User: Which surface does this minibinder cover on its target, a putative acetyltransferase from Urinicoccus?

Target: MQDLIIRQARPQDGEKLLAYLKKIGGETDNLSFGEEGLPLSIQEEETYIQSMADQAGALIYLAFNQQDLVASVSLNPLPGRMGHRAEISLSILKDYWGQGLGSLLLEKALAYARNQGLEFIDLDVATDNTRALRLYEKFAFKKIARLEDYFKIQGNYKDFYRMTLDLRSK

Starting binder: MTLLEEMKANNGTPDEGIKFIKKLIRQTRSIEARAHLEDILKKFKEMRDAGVSDKEFKKIADKLAIMFVRYLETNPQ

Predicted starting complex, target first:
Amino acid sequence: MQDLIIRQARPQDGEKLLAYLKKIGGETDNLSFGEEGLPLSIQEEETYIQSMADQAGALIYLAFNQQDLVASVSLNPLPGRMGHRAEISLSILKDYWGQGLGSLLLEKALAYARNQGLEFIDLDVATDNTRALRLYEKFAFKKIARLEDYFKIQGNYKDFYRMTLDLRSK
Amino acid sequence: MTLLEEMKANNGTPDEGIKFIKKLIRQTRSIEARAHLEDILKKFKEMRDAGVSDKEFKKIADKLAIMFVRYLETNPQ
């Protein structure tokens, strides 16, 4: 693994994060957006990052190769009666696959989730994304549903698994 | 007009914001996305009942809109 720096996102990372999202969106059909990225201004992304930092149980960790943003993991707590749960999102630029970075980011996010008292971590993953599936199964995530025809991309349907991890001691 | 632009355009007063969030809830099928919208609706009603000025309401409401739209783009719905 290269000498990577992993830290929480800061509002000043907003421009880099938007650029990263365009790059990762162009690398895969596994995300809800493509190479266009997200329709947010730099200022709006900065606001998002600050709001995540201010929200209990929320997290954005970013991995940098020197100044280049190469991977991201986030936790998004659910509100109300689902407040014991958070959704996790993990993405890694293709050039950085196969180096243990996914395991490292996931370890850090789950440690944070346990520290915050979260009880369940949920995610959706494409059924054909075998690399991600192996990673999540290694961390004991269980498939709990199949979301058929969940994405439609240029007339082609894509299925997802919903997976969950129970963080409670048993 | 993007969803974020539309939400911001309706955040001029608490009553406008409440009306628009109720509309979004009726249009949203995802339990998770609806829960986020219900949480926003609760906060809008609290700010209205507390007598928060329209300017202060818009500042907070626009932040909540950004969080929601970013949530939708990060999580498939």

Advisor: The binder's fourth helix lies along a target helix, from Glu44 to Met52, and the loop holding Ser32 and Leu38. Its third helix covers the target's Leu78, Pro79 and Met82, near the charged strand residues Glu87 and Arg162. Structures and binding effects here are all computed, so treat them as plausible estimates rather than measurements.

User: What happens on changing alanine 35 to asparagine and arginine 70 to tryptophan?

Advisor: The design comes out far behind in the prediction and is dropped. Originally, Ala35 in the third helix rests on the target's Pro79, while Arg70 in the fourth lies against the target's Leu38 and Tyr48 and forms a salt bridge with Glu45. Tryptophan cannot supply that charge, but no reliable bound structure emerges, and either change could be responsible.

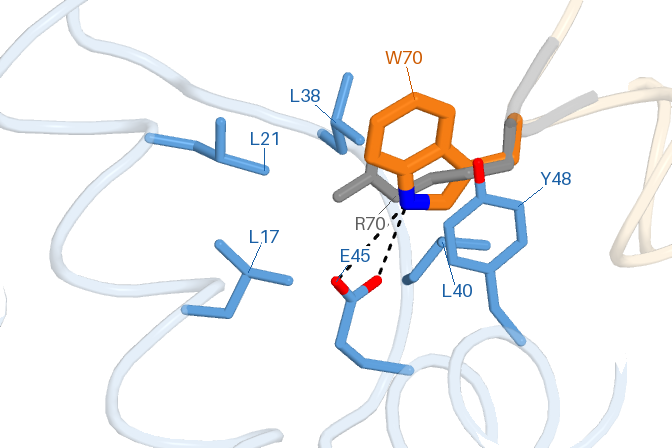
Arginine 70 to tryptophan near the target's Leu38, Glu45 and Tyr48, with the old side chain gray, the new one orange and target residues blue. Throughout, dashed lines are the polar contacts of just the one model drawn; only those that persist from model to model count as bonds in the text.

User: And arginine 70 to isoleucine alone?

Advisor: This is predicted to weaken binding greatly, so arginine stays. The binder again has no dependable placement. Short, uncharged isoleucine presumably cannot both cover the target's Tyr48 and pair with Glu45.

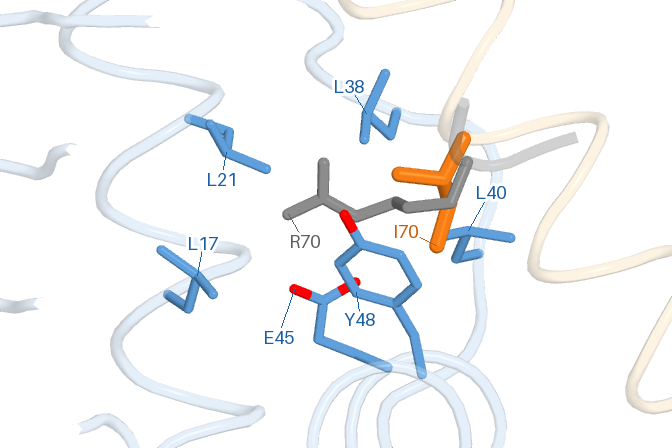
Arginine 70 to isoleucine near the target's Leu38, Glu45 and Tyr48.

User: What about threonine 74 to isoleucine?

Advisor: Predicted binding is essentially unchanged, and threonine stays. Late in the fourth helix, it grazes the target's Ser74, Asn76 and Ser89. Isoleucine brushes Leu21, Phe33, Leu38 and Ser89, apparently too lightly to profit from the greasier neighbors.

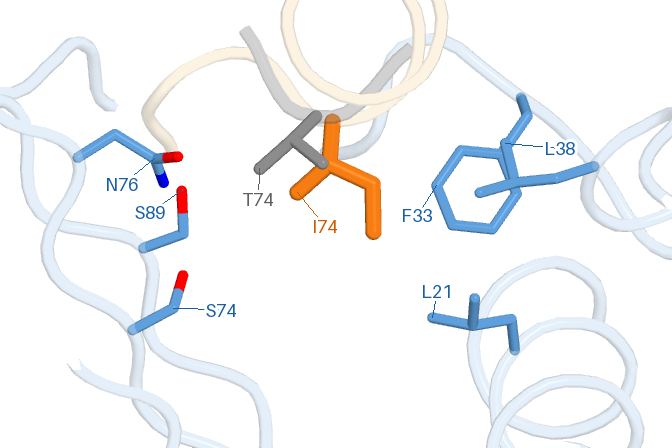
Threonine 74 to isoleucine among the target's Leu21, Phe33, Leu38 and Ser89.

User: Leucine 72 to tyrosine?

Advisor: The prediction is about level, so leucine remains. It only skims the target's Ser32, and tyrosine finds no lasting partner, suggesting that this fourth-helix position contributes little.

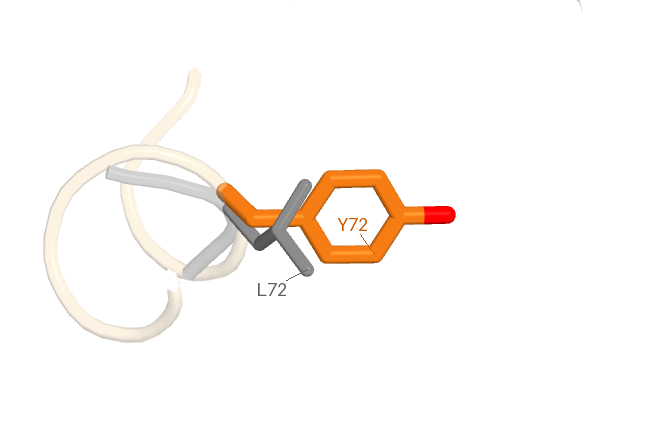
Leucine 72 to tyrosine, with no target residue close enough to draw.

User: How about isoleucine 31 to serine with arginine 70 to alanine?

Advisor: Together they are predicted to destabilize the complex severely, and neither is kept. Ile31, in the third helix, normally leans on the target's Met82. Both changes remove hydrophobic surface, and alanine also gives up the salt bridge, but the binder's placement is too uncertain to show new contacts.

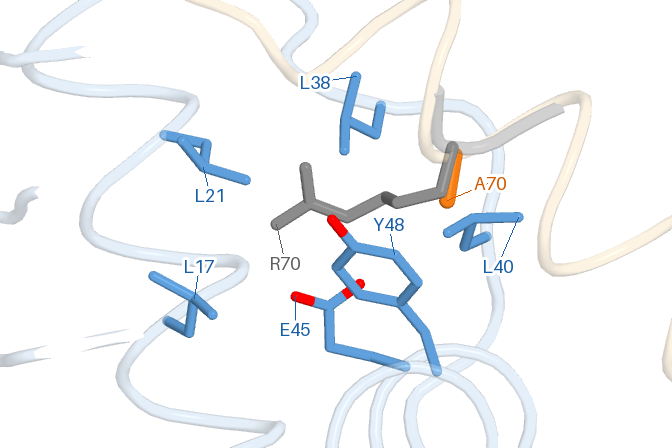
Arginine 70 to alanine near the target's Leu38, Glu45 and Tyr48.

User: And alanine 35 to valine with arginine 70 to lysine?

Advisor: This design falls far behind in the prediction and is set aside. No trustworthy arrangement forms, although lysine retains the positive charge. Valine might crowd the target's Pro79, or lysine might replace arginine poorly; the pair cannot tell us which.

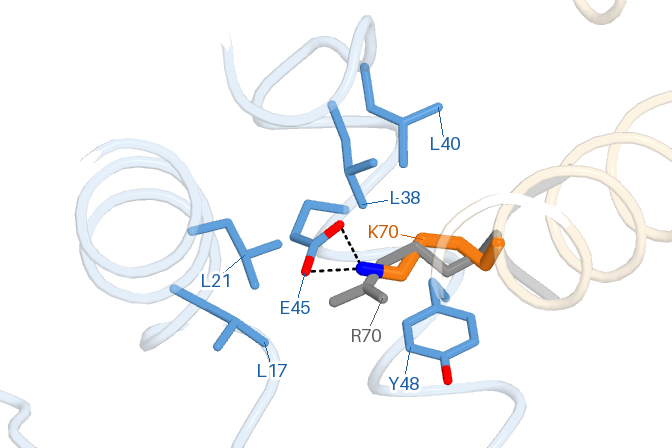
Arginine 70 to lysine near the target's Leu38, Glu45 and Tyr48.

User: What does glutamate 73 to leucine do?

Advisor: It is predicted to strengthen binding greatly, and this becomes the working design. Like glutamate, leucine at this fourth-helix position touches the target's Leu38 and makes a backbone hydrogen bond to Ser32. It also reaches Pro39, while the binder's Arg70 gains contact with the target's Leu40. A nonpolar side chain probably suits this hydrophobic loop better than a carboxylate.

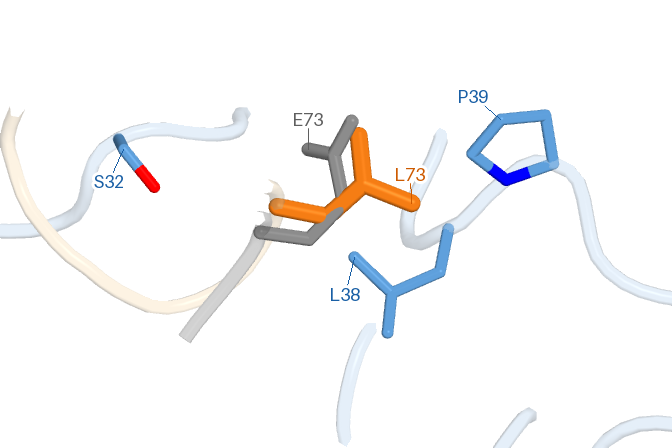
Glutamate 73 to leucine beside the target's Ser32, Leu38 and Pro39.

User: From there, leucine 73 to lysine?

Advisor: Predicted binding weakens sharply, so leucine stays. Lysine holds the target's Ser32 and Leu38 but loses Pro39. The binder's Thr74 trades packing on the target's Leu38 for a backbone hydrogen bond to Ser89, and the binder's His36 leaves the target's Leu78. A charged tip seems ill suited here.

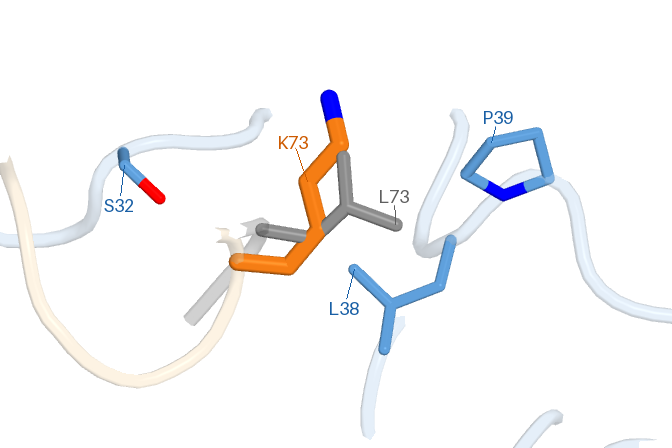
Leucine 73 to lysine beside the target's Ser32, Leu38 and Pro39.

User: Methionine 67 to alanine?

Advisor: It makes little difference to the prediction and is not adopted. Methionine, in the fourth helix, sits against the target's Tyr48, Ser51 and Met52, whereas alanine just grazes the first two. The binder's Leu73 picks up the target's Leu40, but the contacts do not really explain the tolerance.

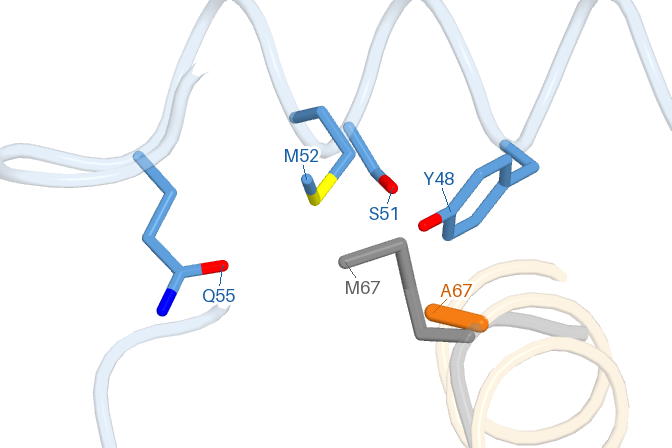
Methionine 67 to alanine facing the target's Tyr48, Ser51 and Met52.

User: What about isoleucine 31 to serine with glutamine 77 to leucine?

Advisor: The pair is predicted to impair binding badly and is discarded. Ser31 loses the target's Met82, and the binder's terminal residue 77 loses its backbone hydrogen bond to the target's Tyr150. Binder contacts with the target's Leu78 and the hydrogen bond from Tyr71 to the target's Glu87 also go. Neither change can be singled out.

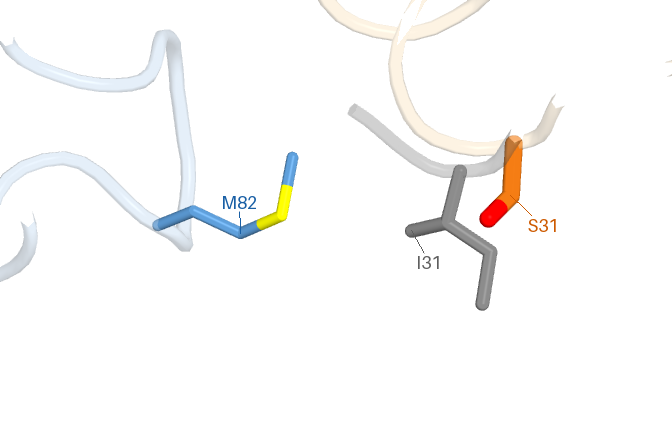
Isoleucine 31 to serine beside the target's Met82.

User: Lysine 63 to arginine?

Advisor: The design comes out roughly even in the prediction, and lysine is retained. Both long, positive side chains reach from the fourth helix to the target's Thr47, so arginine seems to add nothing.

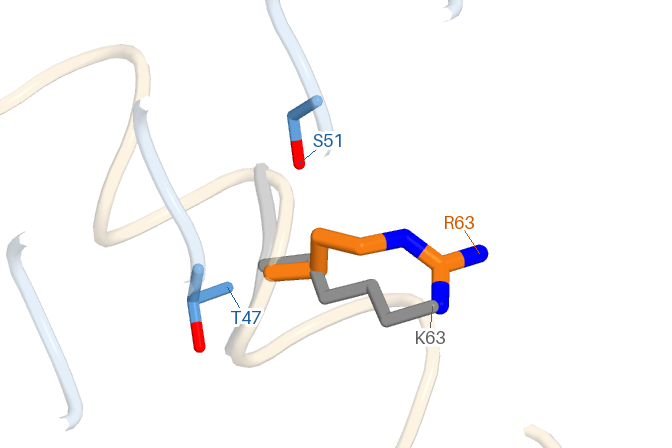
Lysine 63 to arginine near the target's Thr47 and Ser51.

User: And leucine 73 to valine?

Advisor: Valine is predicted to destabilize the complex substantially, so leucine remains. Contacts with the target's Ser32 and Leu38 survive, but Pro39 is lost, and the binder's Thr74 slips off Leu38. Being nonpolar is apparently insufficient without leucine's reach.

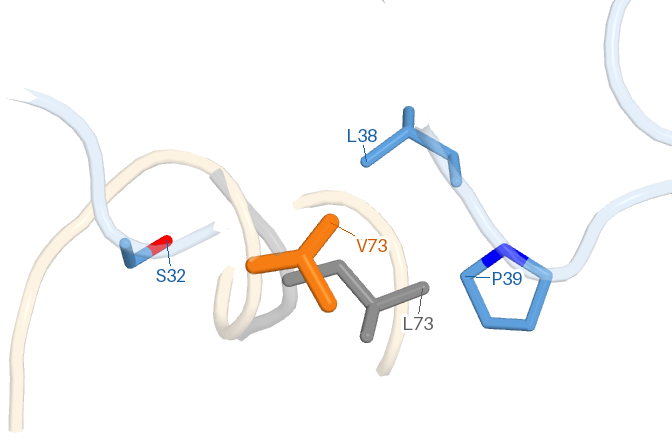
Leucine 73 to valine beside the target's Ser32, Leu38 and Pro39.

User: How does glutamate 32 to valine fare?

Advisor: Predicted binding hardly moves, and the change is not kept. This third-helix glutamate touches the target's Leu78 and pairs with Arg162, but sits near the like-charged Glu87. Valine contacts Met82 instead. Losing an attraction and a repulsion together may roughly cancel.

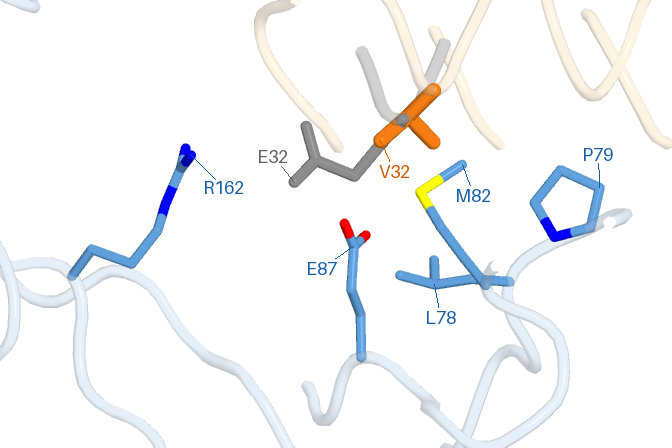
Glutamate 32 to valine near the target's Leu78, Met82, Glu87 and Arg162.

User: Threonine 74 to serine?

Advisor: It comes out behind in the prediction, so threonine stays. In the working design, threonine nestles against the target's Leu38, while serine only brushes Leu38 and Ser89. The missing methyl group likely accounts for this.

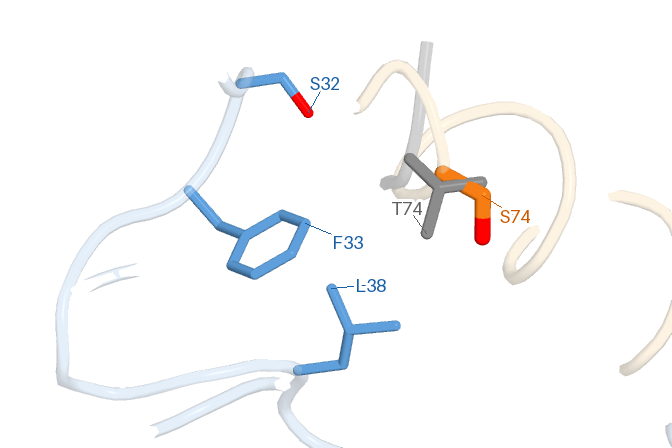
Threonine 74 to serine near the target's Ser32, Phe33 and Leu38.

User: What about arginine 70 to lysine by itself?

Advisor: The prediction is for much weaker binding, and arginine remains. Lysine still touches the target's Leu38, Leu40 and Tyr48 and forms the Glu45 salt bridge, though it packs less against Glu45. Elsewhere, the target's Met82 and Leu78 lose contact with the binder's Ile31 and His36, and Tyr71 loses its hydrogen bond to the target's Glu87. Arginine's broad, flat tip may seat the binder in a way that charge alone cannot.

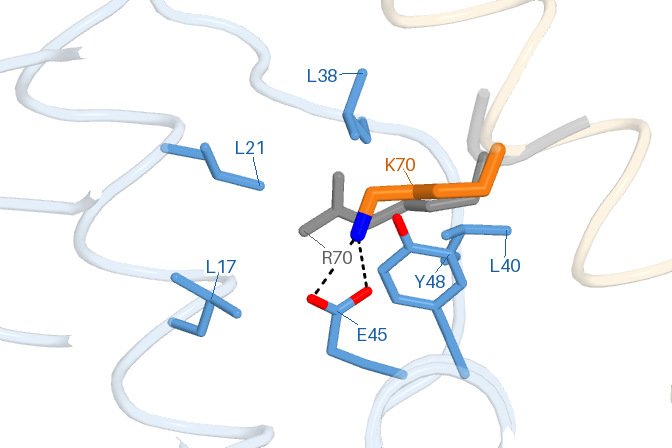
Arginine 70 to lysine among the target's Leu38, Leu40, Glu45 and Tyr48.

User: Leucine 37 to alanine?

Advisor: This is predicted to improve binding and becomes the working design. Neither side chain at this third-helix position steadily touches the target. The binder's Pro76 gains contact with the target's Ser32, and Arg70 packs less on the target's Glu45. The contacts offer no clear explanation, though the binder's helices may settle differently.

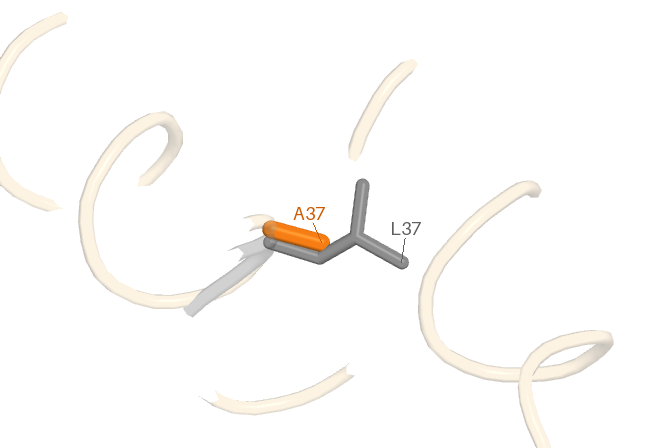
Leucine 37 to alanine, with no target residue close enough to draw.

User: And glutamate 32 to aspartate with leucine 73 to arginine?

Advisor: The combination lands far behind in the prediction and is dropped. Aspartate keeps glutamate's contacts. Arg73 retains the target's Ser32 and Leu38 but loses Pro39 and Leu40, and the binder's Arg70 and Thr74 lose packing on that loop too. This suggests position 73 as the cause, without isolating it.

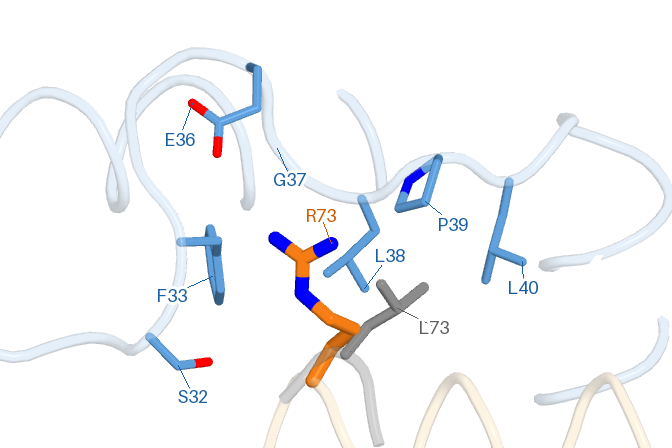
Leucine 73 to arginine beside the target's Ser32, Leu38, Pro39 and Leu40.

User: What about glutamate 32 to lysine with asparagine 75 to histidine?

Advisor: They are predicted to stabilize the complex, and both join the working design. Lys32 keeps the target's Leu78, adds Met82, and forms salt bridges with Glu87 and Asp122, although Arg162 is now a like-charged neighbor. In the binder's tail, His75 rests against the target's Glu87, which asparagine only grazed. Both plausibly suit this acidic spot, and their contributions cannot be separated.

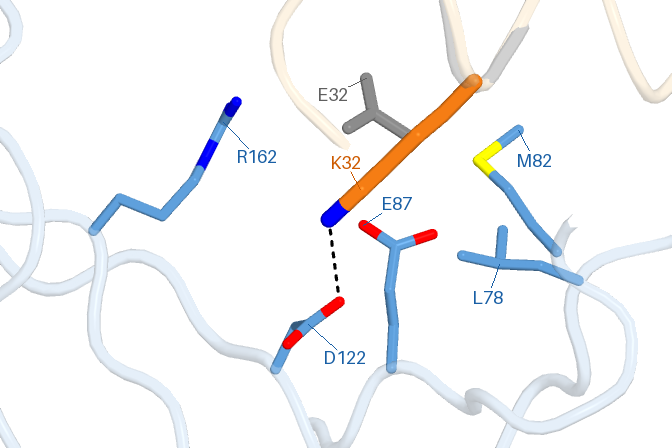
Glutamate 32 to lysine among the target's Leu78, Met82, Glu87, Asp122 and Arg162.

User: Which design is best overall?

Advisor: That one, far ahead of the start in the prediction and with a confidently modelled interface. It carries glutamate 73 to leucine, leucine 37 to alanine, glutamate 32 to lysine and asparagine 75 to histidine.

Final binder: MTLLEEMKANNGTPDEGIKFIKKLIRQTRSIKARAHAEDILKKFKEMRDAGVSDKEFKKIADKLAIMFVRYLLTHPQ

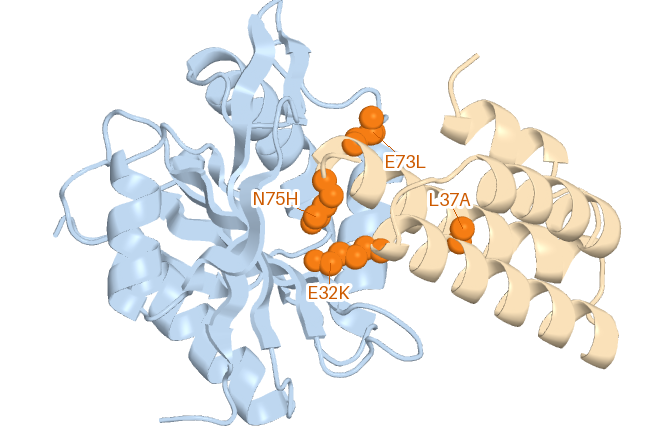
The final complex, with the target pale blue, the binder pale orange and side chains that differ from the start as orange spheres.

User: So what does this target want from a binder?

Advisor: The predictions favor close packing on the target's Leu38 to Leu40 loop. That means arginine at binder position 70, also reaching the target's Glu45 and Tyr48, leucine at 73, and threonine rather than serine at 74. They also favor Lys32 and His75, as a pair, facing the target's Glu87, and alanine at 37, away from the interface. Keeping Ile31 against the target's Met82 looks prudent, though it is never changed alone. Binder positions 63, 67 and 72 tolerate the substitutions tried. The predictions argue against replacing Arg70, even with lysine, and against charged or shorter side chains at 73.